Scientist: The target is a RelE/ParE family plasmid stabilization system protein from Capnocytophaga.

Target sequence: MEIIWSKGAIRSLNATLKYWIKHNKSDAYSKKLYKMVSDELSNLSEKIESKVLVPFFEPDKILIDKKYSIFYKVNWENNELLIVRFWDNRRNPANLKLKIKEL

Starting nanobody, numbered sequentially rather than by an antibody scheme: QVQLVESGGGLVQAGGSLRLSCAVSGRTFSKYPVGWFRQAPGKEREFVAGIYVSNGRTYVADSAKGRFTISRDNAKNSVYLQMDSLKPEDTALYYCAAERNPLDRSSGEIVIDRYWGQGTQVTVSS

Here is the predicted structure of the unmutated complex.
């Protein structure tokens, strides 16, 4: 399925990658993190397409390198894997707010 | 627009059975997973069981395994929750739900539309 990042999620990932480049004075961890994210999203996409995992009944987040969570949803109409949030697990969880329209 | 209507709740003695129905209207039934959730007074809403309507894959929460069975009837656009061996702790307001997650291509925002029925009360007396 096509993987689509929200504007907020891609900004958070990019900010994290930039932080580690500056902090470490090297791009080594940021390259590793980006590859982990890419590999995990490809695996997630395959599990959803093969019906091994059905988001909504099971957790709609994945853990990256024990430090980050990726929150995701599926647009079943268009077969799209939507990346809603890239979240640093050390942040205050009260600041993690998803905009859900209850109907 | 999706509408969900639950029915089949009621008062039943412990050890008894009930069958809940969720009638789903709108064009989305065959594309979306449909789930049953419940909420007891003073507790958070919790997942009970779900079915992926296109292929019939099901998932049942640990608290309900072996006692509850979820099924579907595509001709009637309906999802059923068969509840057997009911216990007083199963007492709750039962909701069926679906979730629609369109992408707003003009803004790049992901919209999370969660549809709920009005709920049907299940009360299990001892």
């Amino acid at each position: 399925m096509e993987i689509i990042w929200s504007k907020g999620a891609i900004r958070s990932l990019n900010a994290t990658l930039k932080y580690w480049i500056k902090h470490n004075k090297s791009d080594a961890y940021s390259k590793k993190l980006y590859k982990m994210v890419s590999d995990e999203l490809s695996n997630l996409s395959e599990k959803i397409e093969s019906k091994v995992l059905v988001p909504f009944f099971e957790p709609d987040k994945i853990l990256i390198d024990k430090k980050y969570s990726i929150f995701y949803k599926v647009n079943w109409e268009n077969n799209e894997l939507l990346i809603v949030r890239f979240w640093d697990n050390r942040r205050n969880p009260a600041n993690l707010k998803l905009k859900i329209k209850e109907l | 627009q999706v509408q969900l209507v639950e029915s089949g709740g009621g008062l039943v003695q412990a050890g008894g059975s009930l069958r809940l129905s969720c009638a789903v209207s709108g064009r989305t039934f065959s594309k979306y997973p449909v789930g049953w959730f419940r909420q007891a007074p003073g507790k958070e809403r919790e997942f009970v069981a779900g079915i992926y309507v296109s292929n019939g894959r099901t998932y049942v929460a640990d608290s309900a395994k072996g006692r509850f069975t979820i099924s579907r009837d595509n001709a009637k656009n309906s999802v059923y929750l068969q509840m057997d061996s009911l216990k007083p702790e199963d007492t709750a307001l039962y909701y069926c739900a679906a979730e629609r997650n369109p992408l707003d291509r003009s803004s790049g925002e992901i919209v999370i539309d969660r549809y709920w029925g009005q709920g049907t009360q299940v009360t299990v007396s001892s």

Colleague: Every structure and effect here comes from computational prediction, with no measurement of binding.

Scientist: What does Y52D/A98V/S107Y do to the starting design?

Colleague: Predicted affinity decreases sharply. Binder Y52, in CDR2, rests against target W76, while in CDR3 A98 has no steady contact and S107 only grazes target K7. The variant cannot be placed reliably on the target. Trading an aromatic ring for a charge beside tryptophan may be costly, but any of the mutations could be responsible.

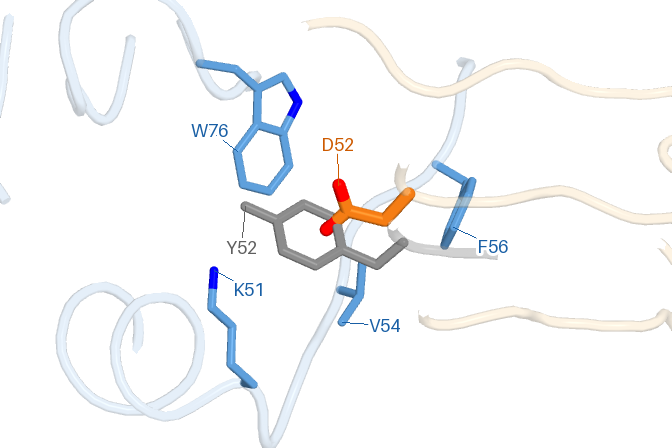
Y52D near target K51, V54, F56 and W76, with the old side chain gray, the new one orange and target residues blue. These views use one predicted model apiece and draw its polar contacts as dashes; only those that persist from model to model count as bonds in the text.

Scientist: And N101Y, in CDR3?

Colleague: It increases predicted affinity and becomes the template for further mutations. The asparagine lies against target K73 and hydrogen-bonds to the backbone of target V74. Tyrosine gives up that bond but packs against target K73, V74 and L82. The broader nonpolar contact probably outweighs both the bond and the packing lost between binder R114 and target E102.

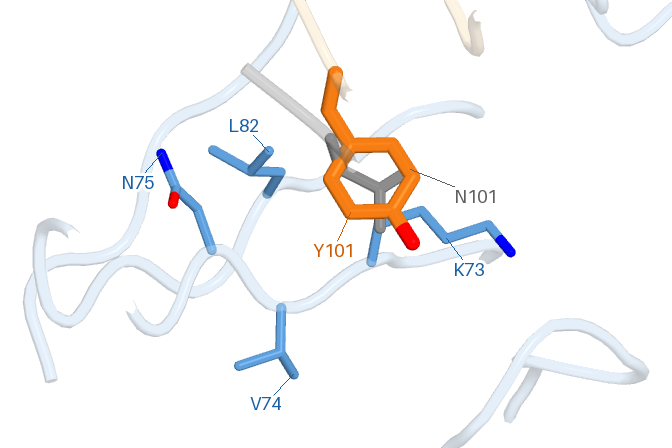
N101Y beside target K73, V74, N75 and L82.

Scientist: What about adding I51M/R57N/E99I?

Colleague: There is a large decrease in predicted affinity, with no dependable binding geometry. In CDR2, I51 only brushes target F56, but R57 hydrogen-bonds to the target backbone at I48 and E49. In CDR3, E99 forms a salt bridge with target K73 and touches target F57. Isoleucine cannot keep that bridge, and asparagine lacks arginine's reach, so either loss could matter.

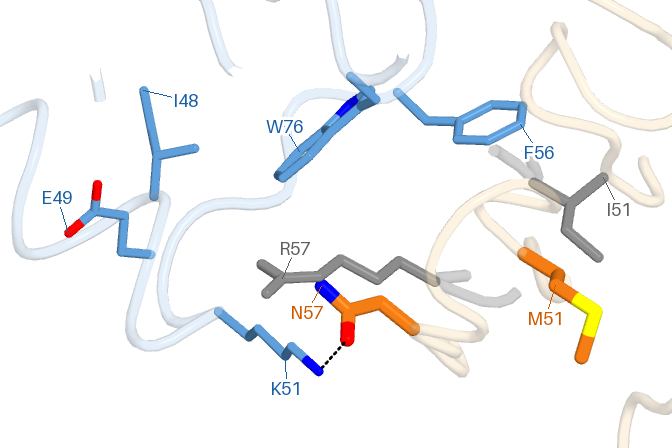
R57N and I51M with target I48, E49, K51, F56 and W76.

Scientist: How does T58A/Y59R/E99T fare?

Colleague: Predicted affinity again decreases steeply, and the variant's placement is uncertain. In the template's CDR2, T58 skims target V54 and Y59 packs against it. Arginine may suit that nonpolar spot poorly, and threonine at 99 removes the charge paired with target K73. Their effects cannot be separated.

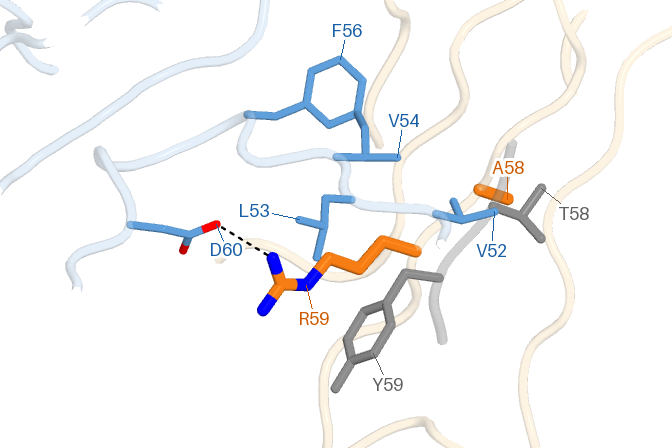
Y59R and T58A near target L53, V54 and F56.

Scientist: And A98D/E99R, both in CDR3?

Colleague: They greatly decrease predicted affinity, leaving no trustworthy model of the complex. Binder A98 sits at the edge of target F57, where aspartate would bring a charge near an aromatic ring. Arginine at 99 would face target K73 with a like charge, plausibly turning attraction into repulsion.

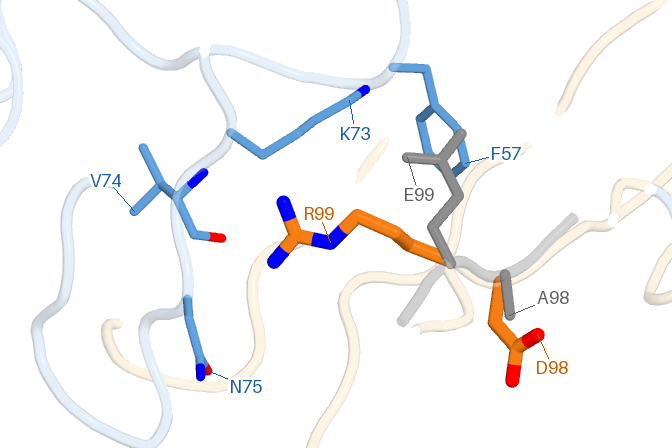
E99R and A98D, laid onto the template's pose, with target F57, K73, V74 and N75.

Scientist: What happens with D113E?

Colleague: Predicted affinity is essentially unchanged, so the template keeps D113. This CDR3 aspartate touches target L103, and the longer glutamate also reaches target K101. Meanwhile, binder A97 loses contact with target F57, and binder Y101 with target V74. Either acidic side chain seems acceptable.

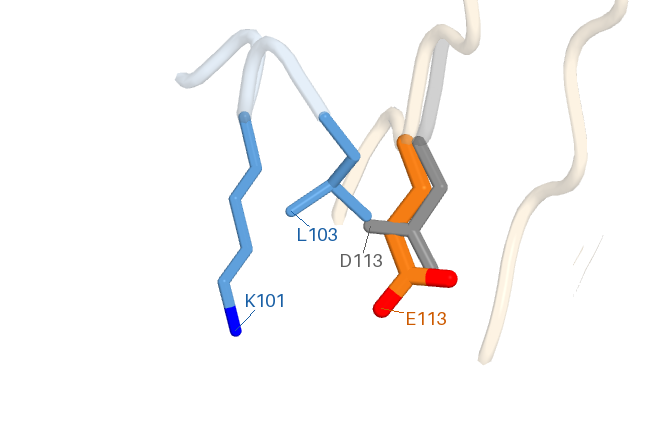
D113E beside target K101 and L103.

Scientist: And T58S?

Colleague: Predicted affinity holds about level, and the mutation is not kept. The CDR2 threonine hardly reaches target V54, and serine, a methyl group smaller, makes no steady contact. There was apparently little to lose.

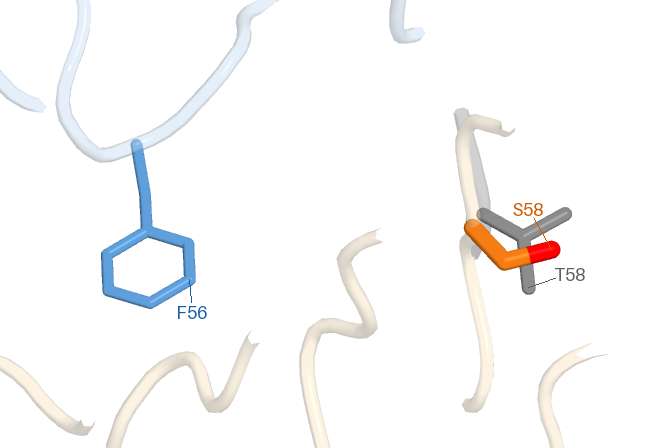
T58S with target F56.

Scientist: What comes of G35D/G50A/E99L?

Colleague: A large decrease in predicted affinity, without a reliable bound arrangement. G35 in CDR1 and G50 in CDR2 lightly touch target F57 and F56, respectively, so added side chains might crowd those rings. Leucine also cannot form the bridge to target K73. Every replacement of binder E99 so far accompanies a steep loss, though always alongside other mutations.

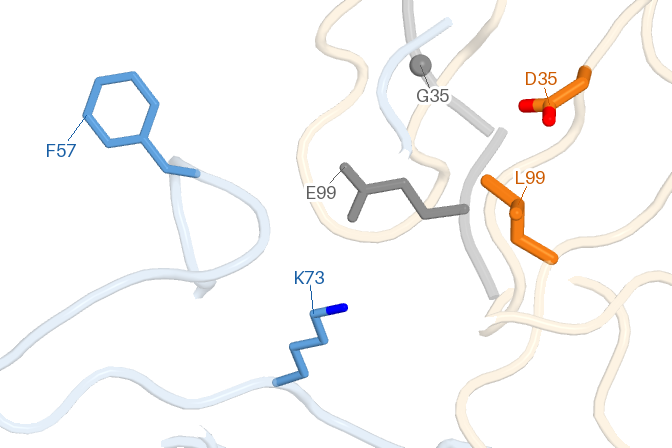
E99L and G35D near target F57 and K73.

Scientist: How about Y101N/I112F?

Colleague: Predicted affinity decreases strongly. Back at binder position 101, asparagine touches only target K73, losing target V74 and L82. Further along CDR3, I112 packs against target K73 and I100 and pairs its backbone with target K99 and K101. Phenylalanine adds contacts with target P59 and V84 but drops the K99 bond. Binder E109 also loses a salt bridge to target R11. The added packing apparently does not cover these losses.

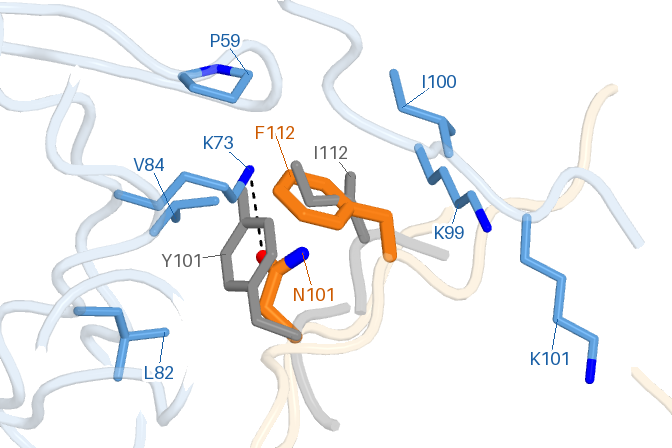
I112F and Y101N among target P59, K73, L82, V84, K99, I100 and K101.

Scientist: And Y101F/R114D?

Colleague: That pair decreases predicted affinity drastically, and no convincing complex emerges. R114, in CDR3, forms salt bridges with target E58 and E102 and backbone hydrogen bonds with target K101 and L103. Aspartate would put a negative charge near both glutamates. That seems more disruptive than removing the hydroxyl of binder Y101, although neither change is isolated.

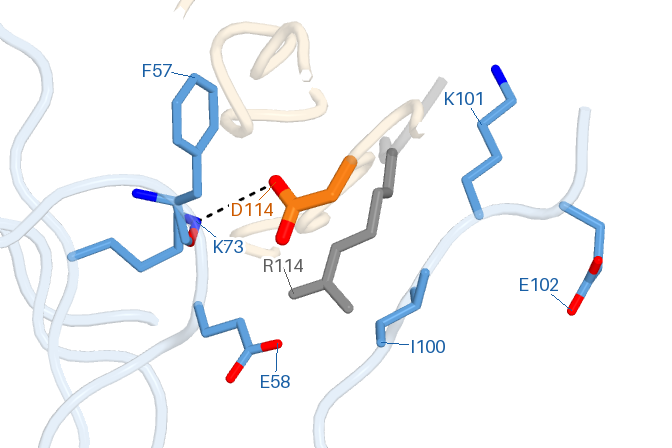
R114D with target F57, E58, K73, K101 and E102.

Scientist: What does I112Q do alone?

Colleague: Predicted affinity decreases by a wide margin. Glutamine keeps the contact with target I100 and the backbone bond to target K101, but loses target K73 and the bond to target K99. In CDR2, hydrogen bonds to the backbone of target P55 and I48 also disappear. Isoleucine's compact, nonpolar shape probably fits against the lysine's hydrocarbon stem better than a polar amide does.

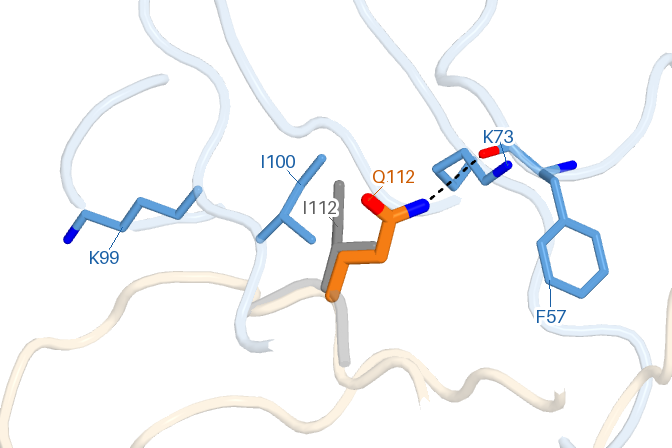
I112Q near target F57, K73, K99 and I100.

Scientist: And P33V/D113E?

Colleague: Predicted affinity increases, and both mutations join the template. In CDR1, valine packs against target F56 as proline did, while binder E113 leaves target L103 and just grazes target K101. Binder S30 gains a hydrogen bond to target E77 and binder S54 gains packing there, though binder K31 loses its packing and binder W116 loses a backbone bond to target L103. Since D113E alone was neutral, P33V probably contributes, perhaps by letting the loop settle differently.

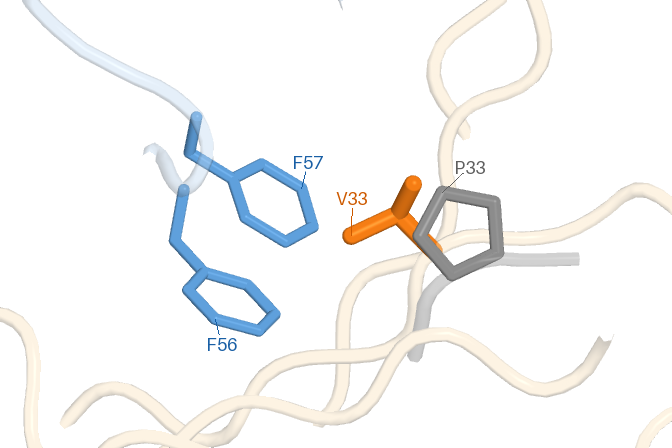
P33V beside target F56 and F57.

Scientist: What about Y101N alone on this template?

Colleague: It causes a steep decrease in predicted affinity. Asparagine retains target K73 but gives up target V74 and L82, without recovering the backbone hydrogen bond it made in the starting design. Binder K31 also loses its salt bridge to target E77. Here, nothing seems to replace the ring's packing.

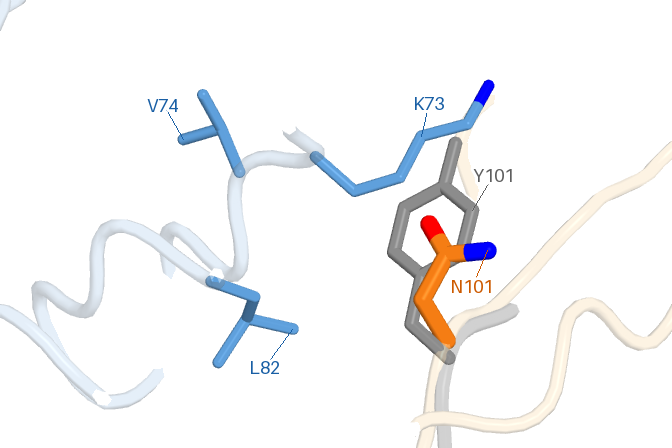
Y101N with target K73, V74 and L82.

Scientist: And G50S/Y52I/Y101N?

Colleague: Predicted affinity decreases sharply, and the binder shifts on the target. Serine at 50 presses on target F56, which glycine only brushed. Binder Y52 had hydrogen-bonded to the backbone of target P55 and touched target F56, V74 and W76, of which isoleucine keeps only W76. Binder N101 again touches just target K73, and binder S30, K31 and S54 lose interactions with target E77. Crowding by serine might drive the shift, but Y101N alone already gives a large loss.

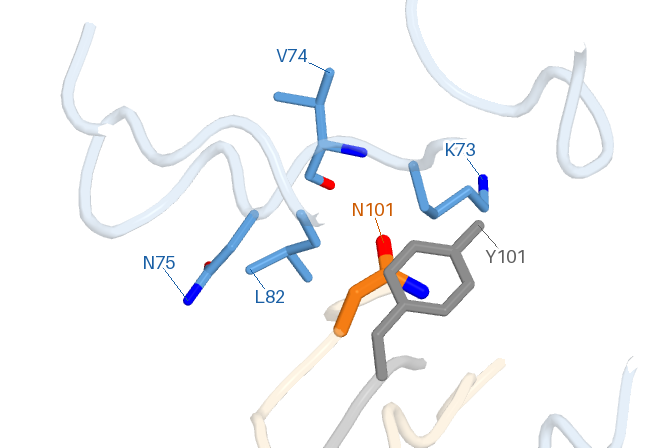
Y101N near target K73, V74, N75 and L82.

Scientist: How does Y52I/R57D compare?

Colleague: Predicted affinity stays about the same, so the template stands. Isoleucine touches target F56 and W76 but lacks tyrosine's hydrogen bond. Binder R57 bonded to the backbone of target I48 and E49 while sitting near the like charge of target K51. Aspartate exchanges those bonds for a salt bridge with that lysine, so gains and losses may cancel.

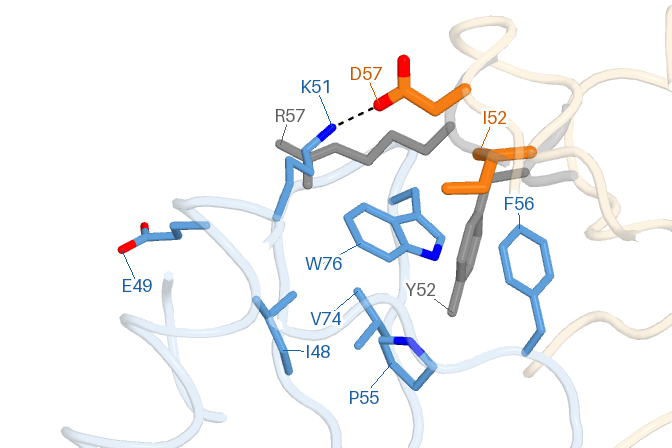
Y52I and R57D with target I48, E49, K51, P55, F56 and W76.

Scientist: And Y52I/Y101N/P102E?

Colleague: This combination increases predicted affinity and becomes the template. Binder I52 keeps only target W76. Binder N101 loses the ring's wider packing, but now hydrogen-bonds to the backbone of target V74 and, through its own backbone, to target N75. Next to it, P102 had no steady contact, and glutamate merely skims target N75 and L82. Binder L103 gains packing against target I4, and binder R114 a bond to the backbone of target F57. Removing proline may free CDR3 to position asparagine well, which would explain the contrast with earlier Y101N variants, but P102E is not isolated.

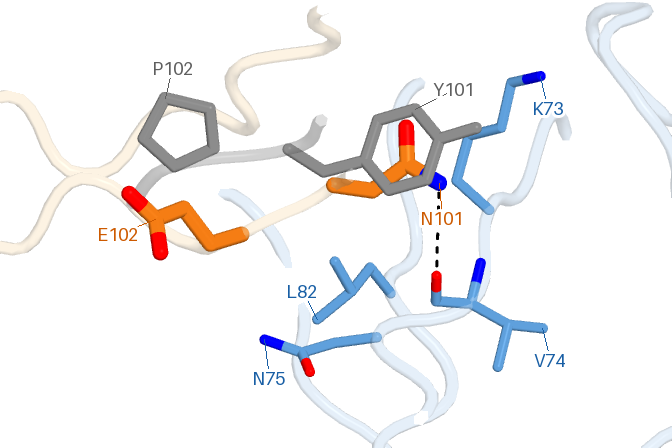
Y101N and P102E beside target K73, V74, N75 and L82.

Scientist: What about I52R/A98W/G108N?

Colleague: Predicted affinity decreases greatly, so these are left out. Their own contacts do not explain it: binder position 52 still meets target W76, 98 still grazes target F57, and 108, in CDR3, keeps its backbone bond with target K7. Binder S30, K31 and S54 all lose their hold on target E77, suggesting an indirect disturbance.

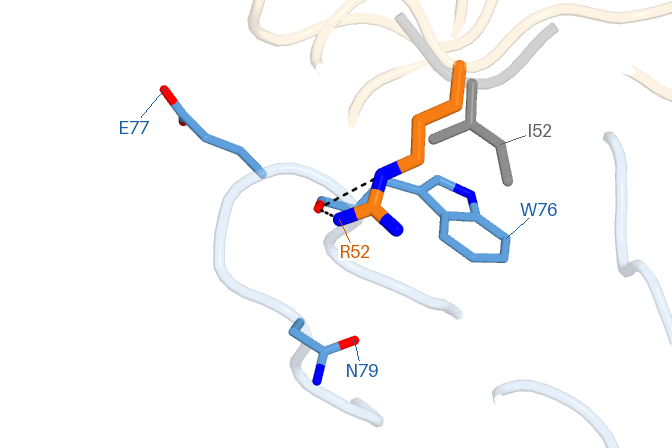
I52R near target W76, E77 and N79.

Scientist: Which design comes out best overall?

Colleague: The one carrying P33V/Y52I/P102E/D113E, with position 101 back to its original asparagine. Its predicted affinity is far above the starting design's.

Final sequence: QVQLVESGGGLVQAGGSLRLSCAVSGRTFSKYVVGWFRQAPGKEREFVAGIIVSNGRTYVADSAKGRFTISRDNAKNSVYLQMDSLKPEDTALYYCAAERNELDRSSGEIVIERYWGQGTQVTVSS

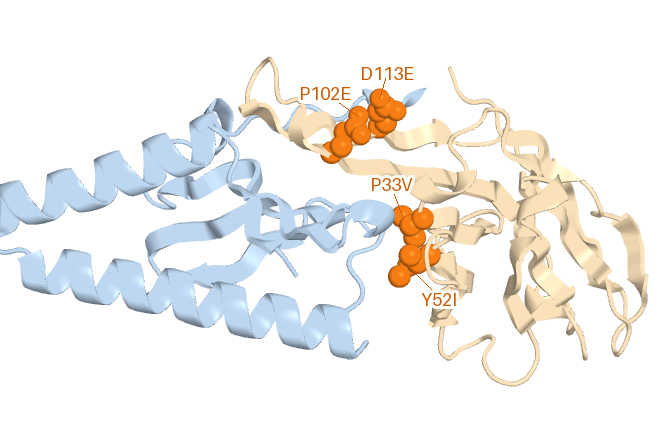
The final complex, with the target pale blue, the binder pale orange and side chains that differ from the start as orange spheres.

Scientist: So what does this target want from a binder?

Colleague: The predictions favor a CDR3 that combines complementary charges, nonpolar packing and backbone pairing. That means an acidic E99 facing target K73, a basic R114 facing target E102, and isoleucines at 110 and 112 against target L82, V84 and I100. The backbones of binder 112 and 114 pair with the target's tail at K101 and L103. At binder 101, tyrosine is favored while proline follows it, whereas asparagine does well alongside Y52I/P102E.

Outside CDR3, they favor nonpolar or aromatic side chains at binder 33, 37, 47 and 59 around target F56 and F57, and tyrosine or isoleucine at 52 against target W76. Binder S30 and K31 supply a hydrogen bond and a positive charge for target E77. Binder 58 and 113 tolerate conservative changes.

The predictions argue against glutamine at binder 112 and against Y101N on its own. Less certainly, because these mutations come in combinations, they also disfavor replacing binder E99, reversing the charge at 114, putting a charge at 52, or enlarging binder G35, G50 and A98.